Changing a nanobody against a clostridial DUF2325 protein

The target is a DUF2325 domain-containing protein from Clostridia: MSVVIIGGLDRMNSHYKNICKKHGCKSKVFTQPPANFQNQIGNPDLIVVFTKTVAHKMLDVATLKAQRTGTAIKYCHSSSSGALDEVLSEHLAC

The starting binder is a nanobody, numbered sequentially along its chain: QVQLQESGGGLVQAGGSLRLSCAASGNLSGFEGMGWYRQAPGKERELVASISIDGTTIYADSVKGRFTISRDNAKNTVYLQMNSLKPEDTAVYYCAAWKQLRYSRRYPSRFILYYWGQGTQVTVSS

The predicted pose of the binder on its target:
Amino acid sequence: MSVVIIGGLDRMNSHYKNICKKHGCKSKVFTQPPANFQNQIGNPDLIVVFTKTVAHKMLDVATLKAQRTGTAIKYCHSSSSGALDEVLSEHLAC
Amino acid sequence: QVQLQESGGGLVQAGGSLRLSCAASGNLSGFEGMGWYRQAPGKERELVASISIDGTTIYADSVKGRFTISRDNAKNTVYLQMNSLKPEDTAVYYCAAWKQLRYSRRYPSRFILYYWGQGTQVTVSS
Repeated sequence: MSVVIIGGLDRMNSHYKNICKKHGCKSKVFTQPPANFQNQIGNPDLIVVFTKTVAHKMLDVATLKAQRTGTAIKYCHSSSSGALDEVLSEHLAC
Repeated sequence: QVQLQESGGGLVQAGGSLRLSCAASGNLSGFEGMGWYRQAPGKERELVASISIDGTTIYADSVKGRFTISRDNAKNTVYLQMNSLKPEDTAVYYCAAWKQLRYSRRYPSRFILYYWGQGTQVTVSS
């Protein structure tokens, strides 16, 4: 399963990747918008947006991409390690 | 819990028309909309048309004026009328339905979940 993480704190980038790896997920993490952001999202199985710690532009791009491709998207208020762990656990249980 | 069954695909010459149908069964409570996506080999899946529970429609720019989505609420069926078909419309067309889920215990979140049909092939020859 592939996951794109959008938002959160720059210093947490490697932690987010490690949590995804713990759940057997491949991940990309965008804590800041790169050039060509919407193309770099690709076609993941899940998009996770940390809404409290995300630029509005990134939130809008992620939302539109998910709608245009029919990609599952989860908006999570908290950007903590525990929040991501819970999000992934809930998704994989489905 | 929800099943979507497409029909109406096939082979047609450019300029022709097809009408796709998608019948939904099972528990549809909480669904926010239904629609059609398509995917050609080597390309990402893309929205073609959607219709929200309130009747609002959205179309991809590439199909505006040529395709029409409609819904028969009595039959829980959505239709895609495809006119003026072009070779670039060739793809597998998937019916989709989606709903919002909320998780609010330890870490509140909102989740948009999609349900998919098996797909129906549309091939437009030049």

Every structure here is a prediction, and every outcome is inferred from those models rather than measured.

Trial 1 makes p.Tyr103Arg, p.Tyr107Leu and p.Arg110Ile in the binder's CDR3 loop. Tyr103 rests on target Glu90, Tyr107 covers target Ser78, Gly82, Ala83 and Glu86, and Arg110 pairs backbones with target Tyr75. The variant is predicted to bind more weakly than the starting design, which remains the reference, meaning the best design so far and the base for each trial. Ile110 keeps the pairing, but Leu107 covers less and Arg103 approaches the target's likewise positive Lys74. Lost packing or repulsion could be responsible.

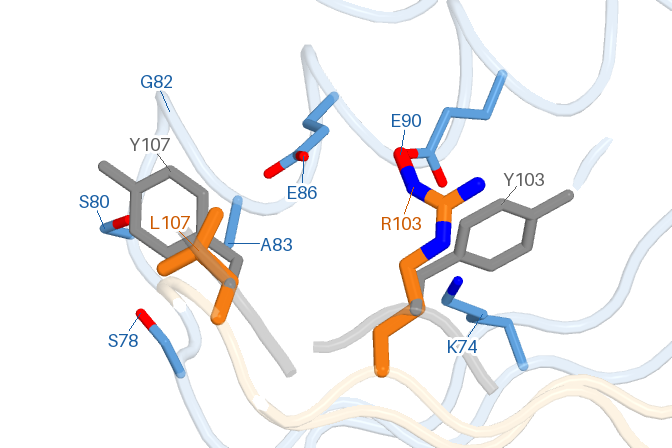
Changes p.Tyr107Leu and p.Tyr103Arg near target Lys74, Glu86 and Glu90, with old side chains gray, new ones orange and target residues blue. Dashes in these pictures mark polar contacts in a single prediction; the description keeps to bonds found in a majority of the models.

Trial 2 makes p.Ile112Pro, where isoleucine lies against the target strand at Ile73 and shares a backbone hydrogen bond with it. This is expected to hurt greatly. No reliable complex emerges, probably because proline lacks an amide hydrogen and fits poorly into paired strands.

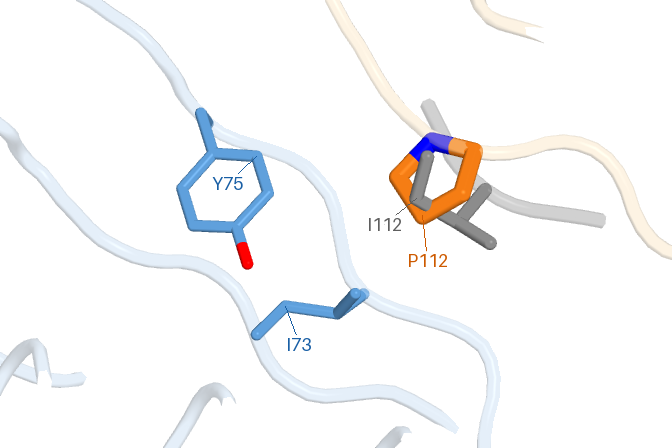
Change p.Ile112Pro beside target Ile73 and Tyr75.

Trial 3 combines p.Tyr107Val, p.Ile112Val and p.Tyr114Phe. Tyr107 sits on the target helix, Ile112 on target Ile73, and Tyr114 on target Gly70 and Thr71. Weaker binding is predicted. Val112 and Phe114 preserve their contacts, while Val107 loses target Ser78, Gly82 and a backbone hydrogen bond to Glu86, making it the likeliest cause.

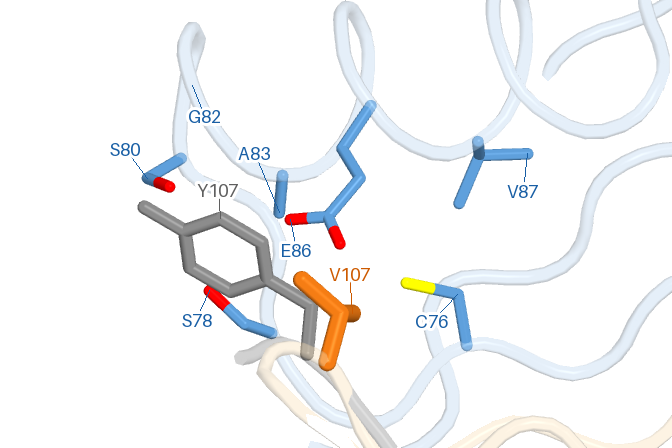
Change p.Tyr107Val near target Ser78, Gly82, Ala83 and Glu86.

Trial 4 makes p.Tyr107Phe at the helix contact, with p.Arg110Gln and p.Ile112Tyr opposite target Tyr75 and Ile73. The variant is predicted to bind much more weakly. Backbone pairing survives, but Phe107 loses target Ser78, and Tyr112 rather than Gln110 now leans on target Tyr75. This rearranged packing may be unfavorable, though no change is isolated.

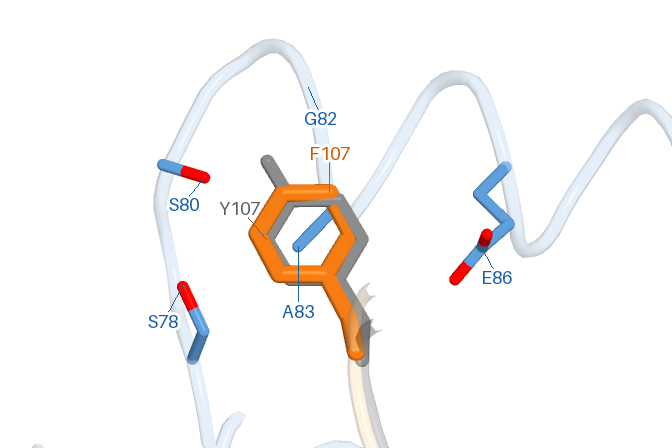
Change p.Tyr107Phe near target Ser78, Ala83 and Glu86.

Trial 5 brings p.Arg106Leu, p.Phe111Asp and p.Ile112Ala. Arg106 grazes target Glu86, Phe111 nestles among target Ala72, Ile73, Lys74 and His91, and Ile112 meets Ile73. Together they are expected to hurt severely. The binder has no dependable placement, plausibly because a charge and a small methyl group replace the strand's hydrophobic side chains.

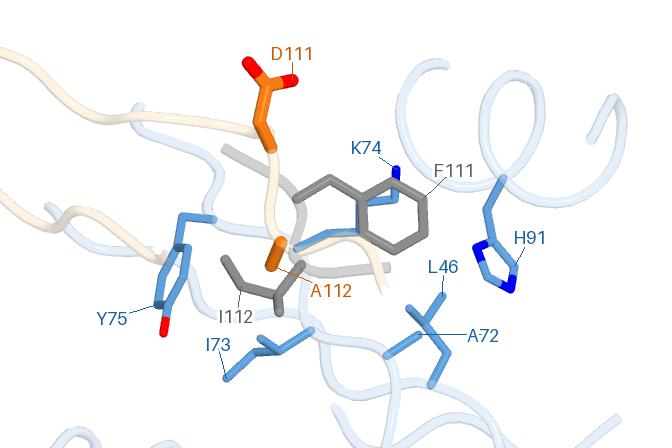
Changes p.Phe111Asp and p.Ile112Ala near target Ile73, Lys74 and His91.

Trial 6 makes p.Tyr107Leu alone, replacing the ring that spans target Ser78 and the adjoining helix. It is expected to hurt. Leu107 retains only Ser78, and binder Ser109 loses target Lys74 and Cys76. A branched side chain seems a poor substitute for a flat ring over small residues such as target Gly82 and Ala83.

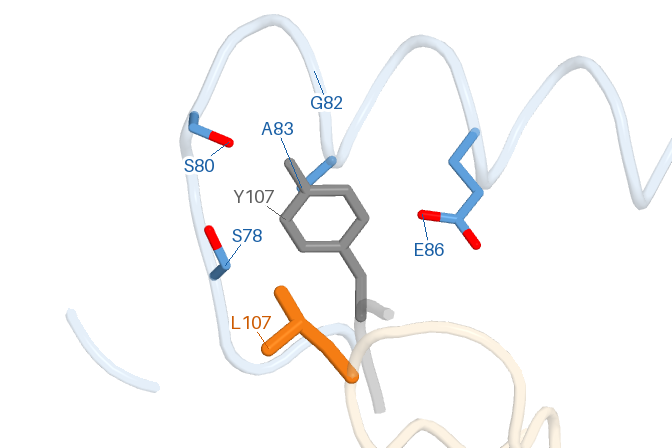
Change p.Tyr107Leu near target Ser78, Gly82 and Ala83.

Trial 7 makes p.Tyr103Phe, p.Arg106Tyr and p.Arg110His, at residues that respectively touch target Glu90, brush Glu86 and pair with Tyr75. The prediction is weaker binding. Phe103 adds target Lys74, binder Phe111 gains target Leu46, His110 keeps its contacts and Tyr106 finds no lasting partner. Removing positive charge near the acidic helix may matter, but the contacts leave the cause unclear.

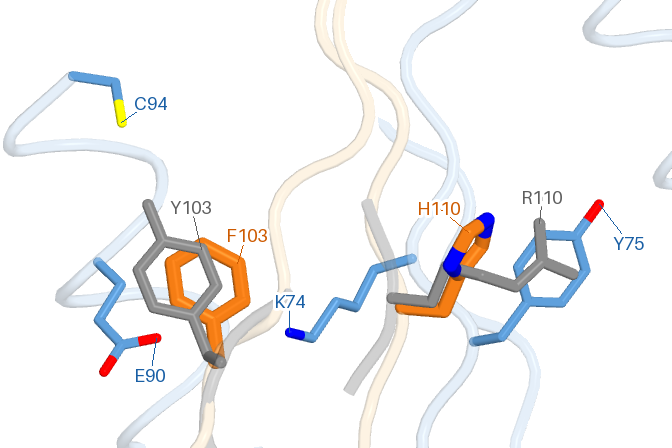
Changes p.Arg110His and p.Tyr103Phe near target Lys74, Tyr75 and Glu90.

Trial 8 makes p.Tyr103Gln, p.Arg110Lys and p.Leu113Arg. Tyr103 touches target Glu90, Arg110 pairs with target Tyr75, and Leu113 has no consistent partner. This variant is predicted to bind more tightly and becomes the reference, with all three changes carried forward. Gln103 hydrogen bonds to target Lys74, Lys110 keeps the pairing and Arg113 stays unengaged, while binder Ser109 and Phe111 shed some packing. The new bond may explain the gain, but credit cannot be assigned.

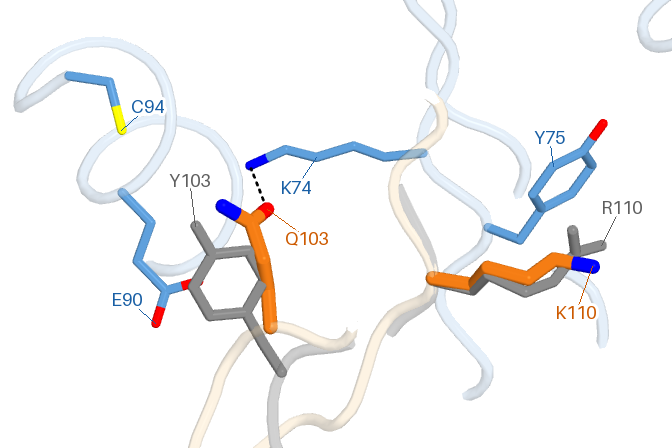
Changes p.Arg110Lys and p.Tyr103Gln near target Lys74, Tyr75 and Glu90.

Trial 9 makes p.Ser104Thr. In the new reference, Ser104 hydrogen bonds to target Glu86 and, through its backbone, Glu90. Predicted binding is about the same, so serine stays. Thr104 loses these bonds while binder Gln103 settles against Glu90, suggesting that the serine's contacts are replaceable.

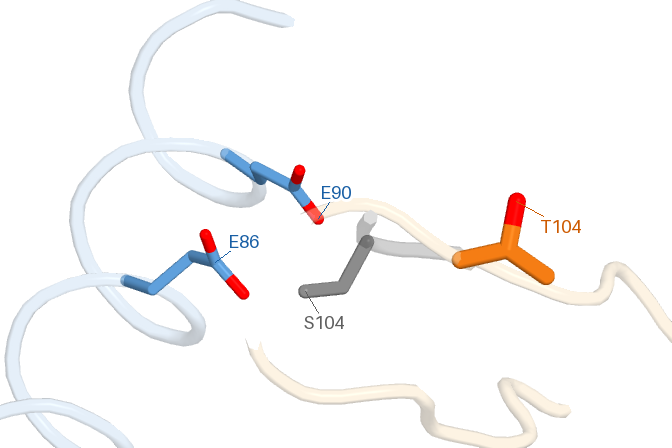
Change p.Ser104Thr near target Glu86 and Glu90.

Trial 10 combines p.Ser104Arg, p.Arg106Tyr and p.Tyr114Asn. Ser104 bonds to those same glutamates, Arg106 forms a salt bridge with target Glu86, and Tyr114 covers target Gly70 and Thr71. Far weaker binding is predicted. No convincing complex forms, perhaps because the salt bridge and the ring's packing disappear together.

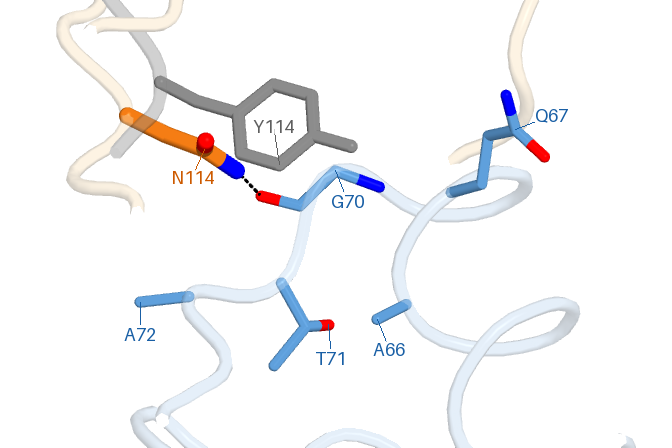
Change p.Tyr114Asn near target Gly70 and Thr71.

Trial 11 makes p.Ser109Tyr, where serine sits against target Cys76. This is expected to hurt badly. Tyr109 reaches target Lys74, Cys76 and Val87 and hydrogen bonds to Glu90, but binder Glu44, Tyr107 and Phe111 lose their packing against target Thr69, Ser78 and Ala72, respectively. The bulky ring probably shifts the binder, so local gains come at a cost across the interface.

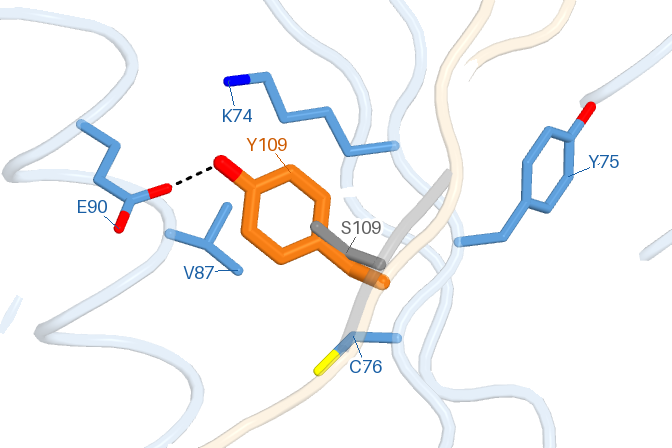
Change p.Ser109Tyr among target Lys74, Cys76, Val87 and Glu90.

Trial 12 makes p.Tyr107Phe alone, removing the hydroxyl from the ring on the target helix. Little difference in binding is expected, and the reference keeps tyrosine. Phe107 holds the same contacts, so the ring appears to do the work. This also points toward the other two changes as the trouble in trial 4.

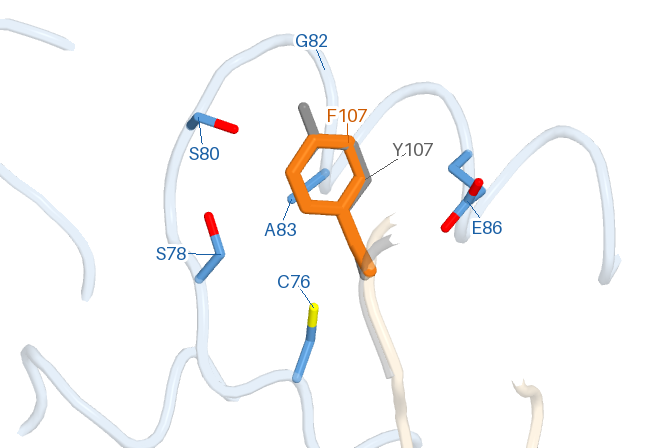
Change p.Tyr107Phe near target Ser78, Gly82, Ala83 and Glu86.

Trial 13 makes p.Tyr107Gln at that same helix contact. The variant is predicted to bind far more weakly. Gln107 merely skims target His77, and a new bond from binder Gln103 to target Glu90 does not compensate. A flexible polar side chain apparently cannot replace the aromatic face.

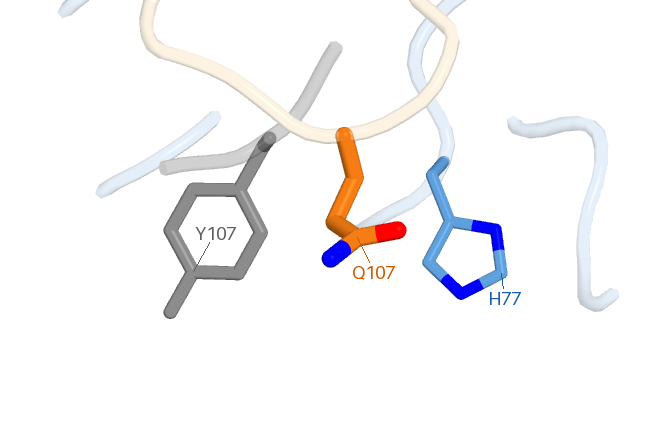
Change p.Tyr107Gln near target His77, with the old binder laid onto the new pose.

Trial 14 makes p.Arg105Thr, where arginine has only glancing contact with target Glu86 and Glu90. It is expected neither to help nor to hurt, and is not kept. Thr105 makes no lasting contact, suggesting that this side chain contributes little.

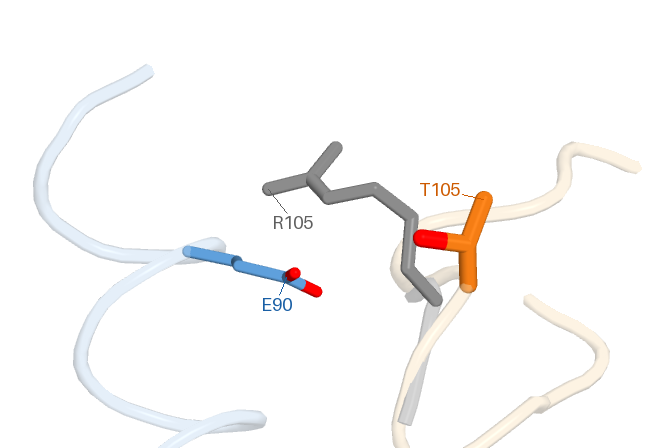
Change p.Arg105Thr near target Glu90.

Trial 15 brings p.Tyr107Pro, p.Ser109Gly and p.Tyr114Arg, replacing residues that rest on the target's helix, Cys76, and Gly70 and Thr71, respectively. Much weaker binding is predicted. The model finds no trustworthy arrangement, plausibly because both rings vanish while proline and glycine alter the loop's shape.

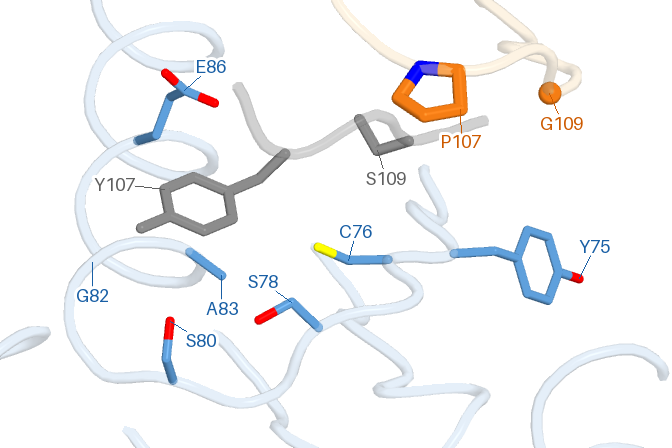
Changes p.Tyr107Pro and p.Ser109Gly near target Cys76, Ser78 and Glu86, with the variant laid onto the reference pose.

Trial 16 makes p.Lys110Ile, where lysine lies against target Tyr75 and pairs with its backbone. The change is expected to help and joins the reference. Ile110 makes the same contacts, so they do not explain the gain. Isoleucine's preference for strands and its hydrophobic surface may suit this spot, a benefit possibly masked by its companions in trial 1.

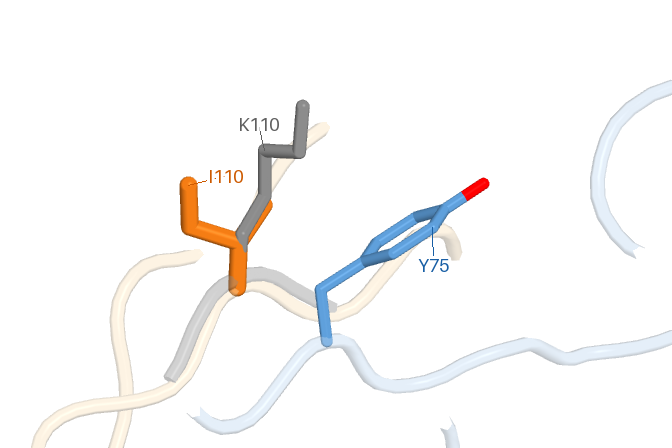
Change p.Lys110Ile beside target Tyr75.

Trial 17 makes p.Ser104Gly, at a serine that now touches and hydrogen bonds to target Glu86. Tighter binding is predicted, and this variant becomes the reference. The Gly104 backbone bonds to target Glu90, and that of binder Arg105 to Glu86. Unlike threonine, glycine may let the loop bend to present its backbone to both carboxylates.

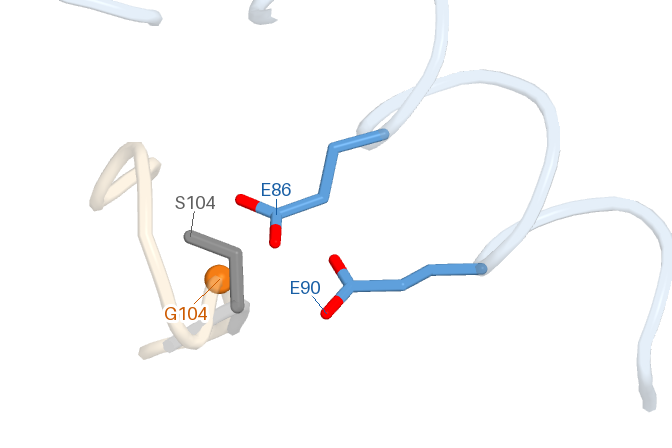
Change p.Ser104Gly near target Glu86 and Glu90.

Trial 18 combines p.Tyr107Ile, p.Phe111Met and p.Ile112Phe. Tyr107 covers the target helix, Phe111 meets target Lys74 and His91, and Ile112 pairs with target Ile73. The set is expected to hurt greatly. Ile107 packs only against target Ala83, Met111 loses His91, and Phe112 extends to target Tyr75. Lost aromatic packing and added bulk on the strand could both contribute.

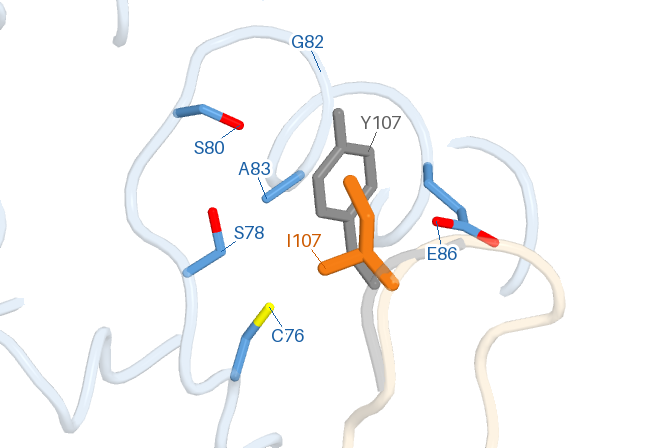
Change p.Tyr107Ile near target Ser78, Gly82, Ala83 and Glu86.

The best design overall carries p.Tyr103Gln, p.Ser104Gly, p.Arg110Ile and p.Leu113Arg, and is predicted to bind much more tightly than the start, with a confidently modelled interface: QVQLQESGGGLVQAGGSLRLSCAASGNLSGFEGMGWYRQAPGKERELVASISIDGTTIYADSVKGRFTISRDNAKNTVYLQMNSLKPEDTAVYYCAAWKQLRQGRRYPSIFIRYYWGQGTQVTVSS

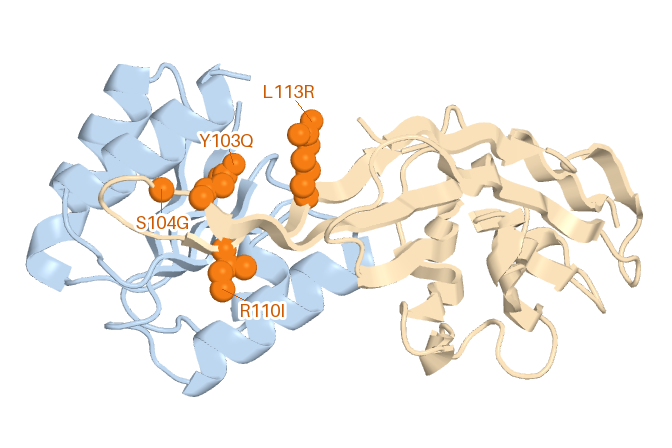
The whole final complex, with the target pale blue, the binder pale orange and side chains that differ from the start as orange spheres.

The predictions favor a binder whose CDR3 pairs with the target strand at Ile73 and Tyr75, using isoleucine at binder positions 112 and 110. They favor tyrosine or phenylalanine at 107 against the target helix, a small residue such as serine at 109, and glycine at 104 beside the target's glutamates. Binder Gln103, Phe111 and Tyr114 also hold contacts, though they change only in combinations, so their individual worth is less certain. Framework residues Tyr37, Glu44, Arg45, Leu47 and Trp116, never varied, grip target Asn43 and the stretch from Lys65 to Gly70. The predictions argue against proline in the paired strand, a bulky ring at 109 and a nonaromatic residue at 107, and more tentatively against a ring at 112 or the loss of one at 111 or 114.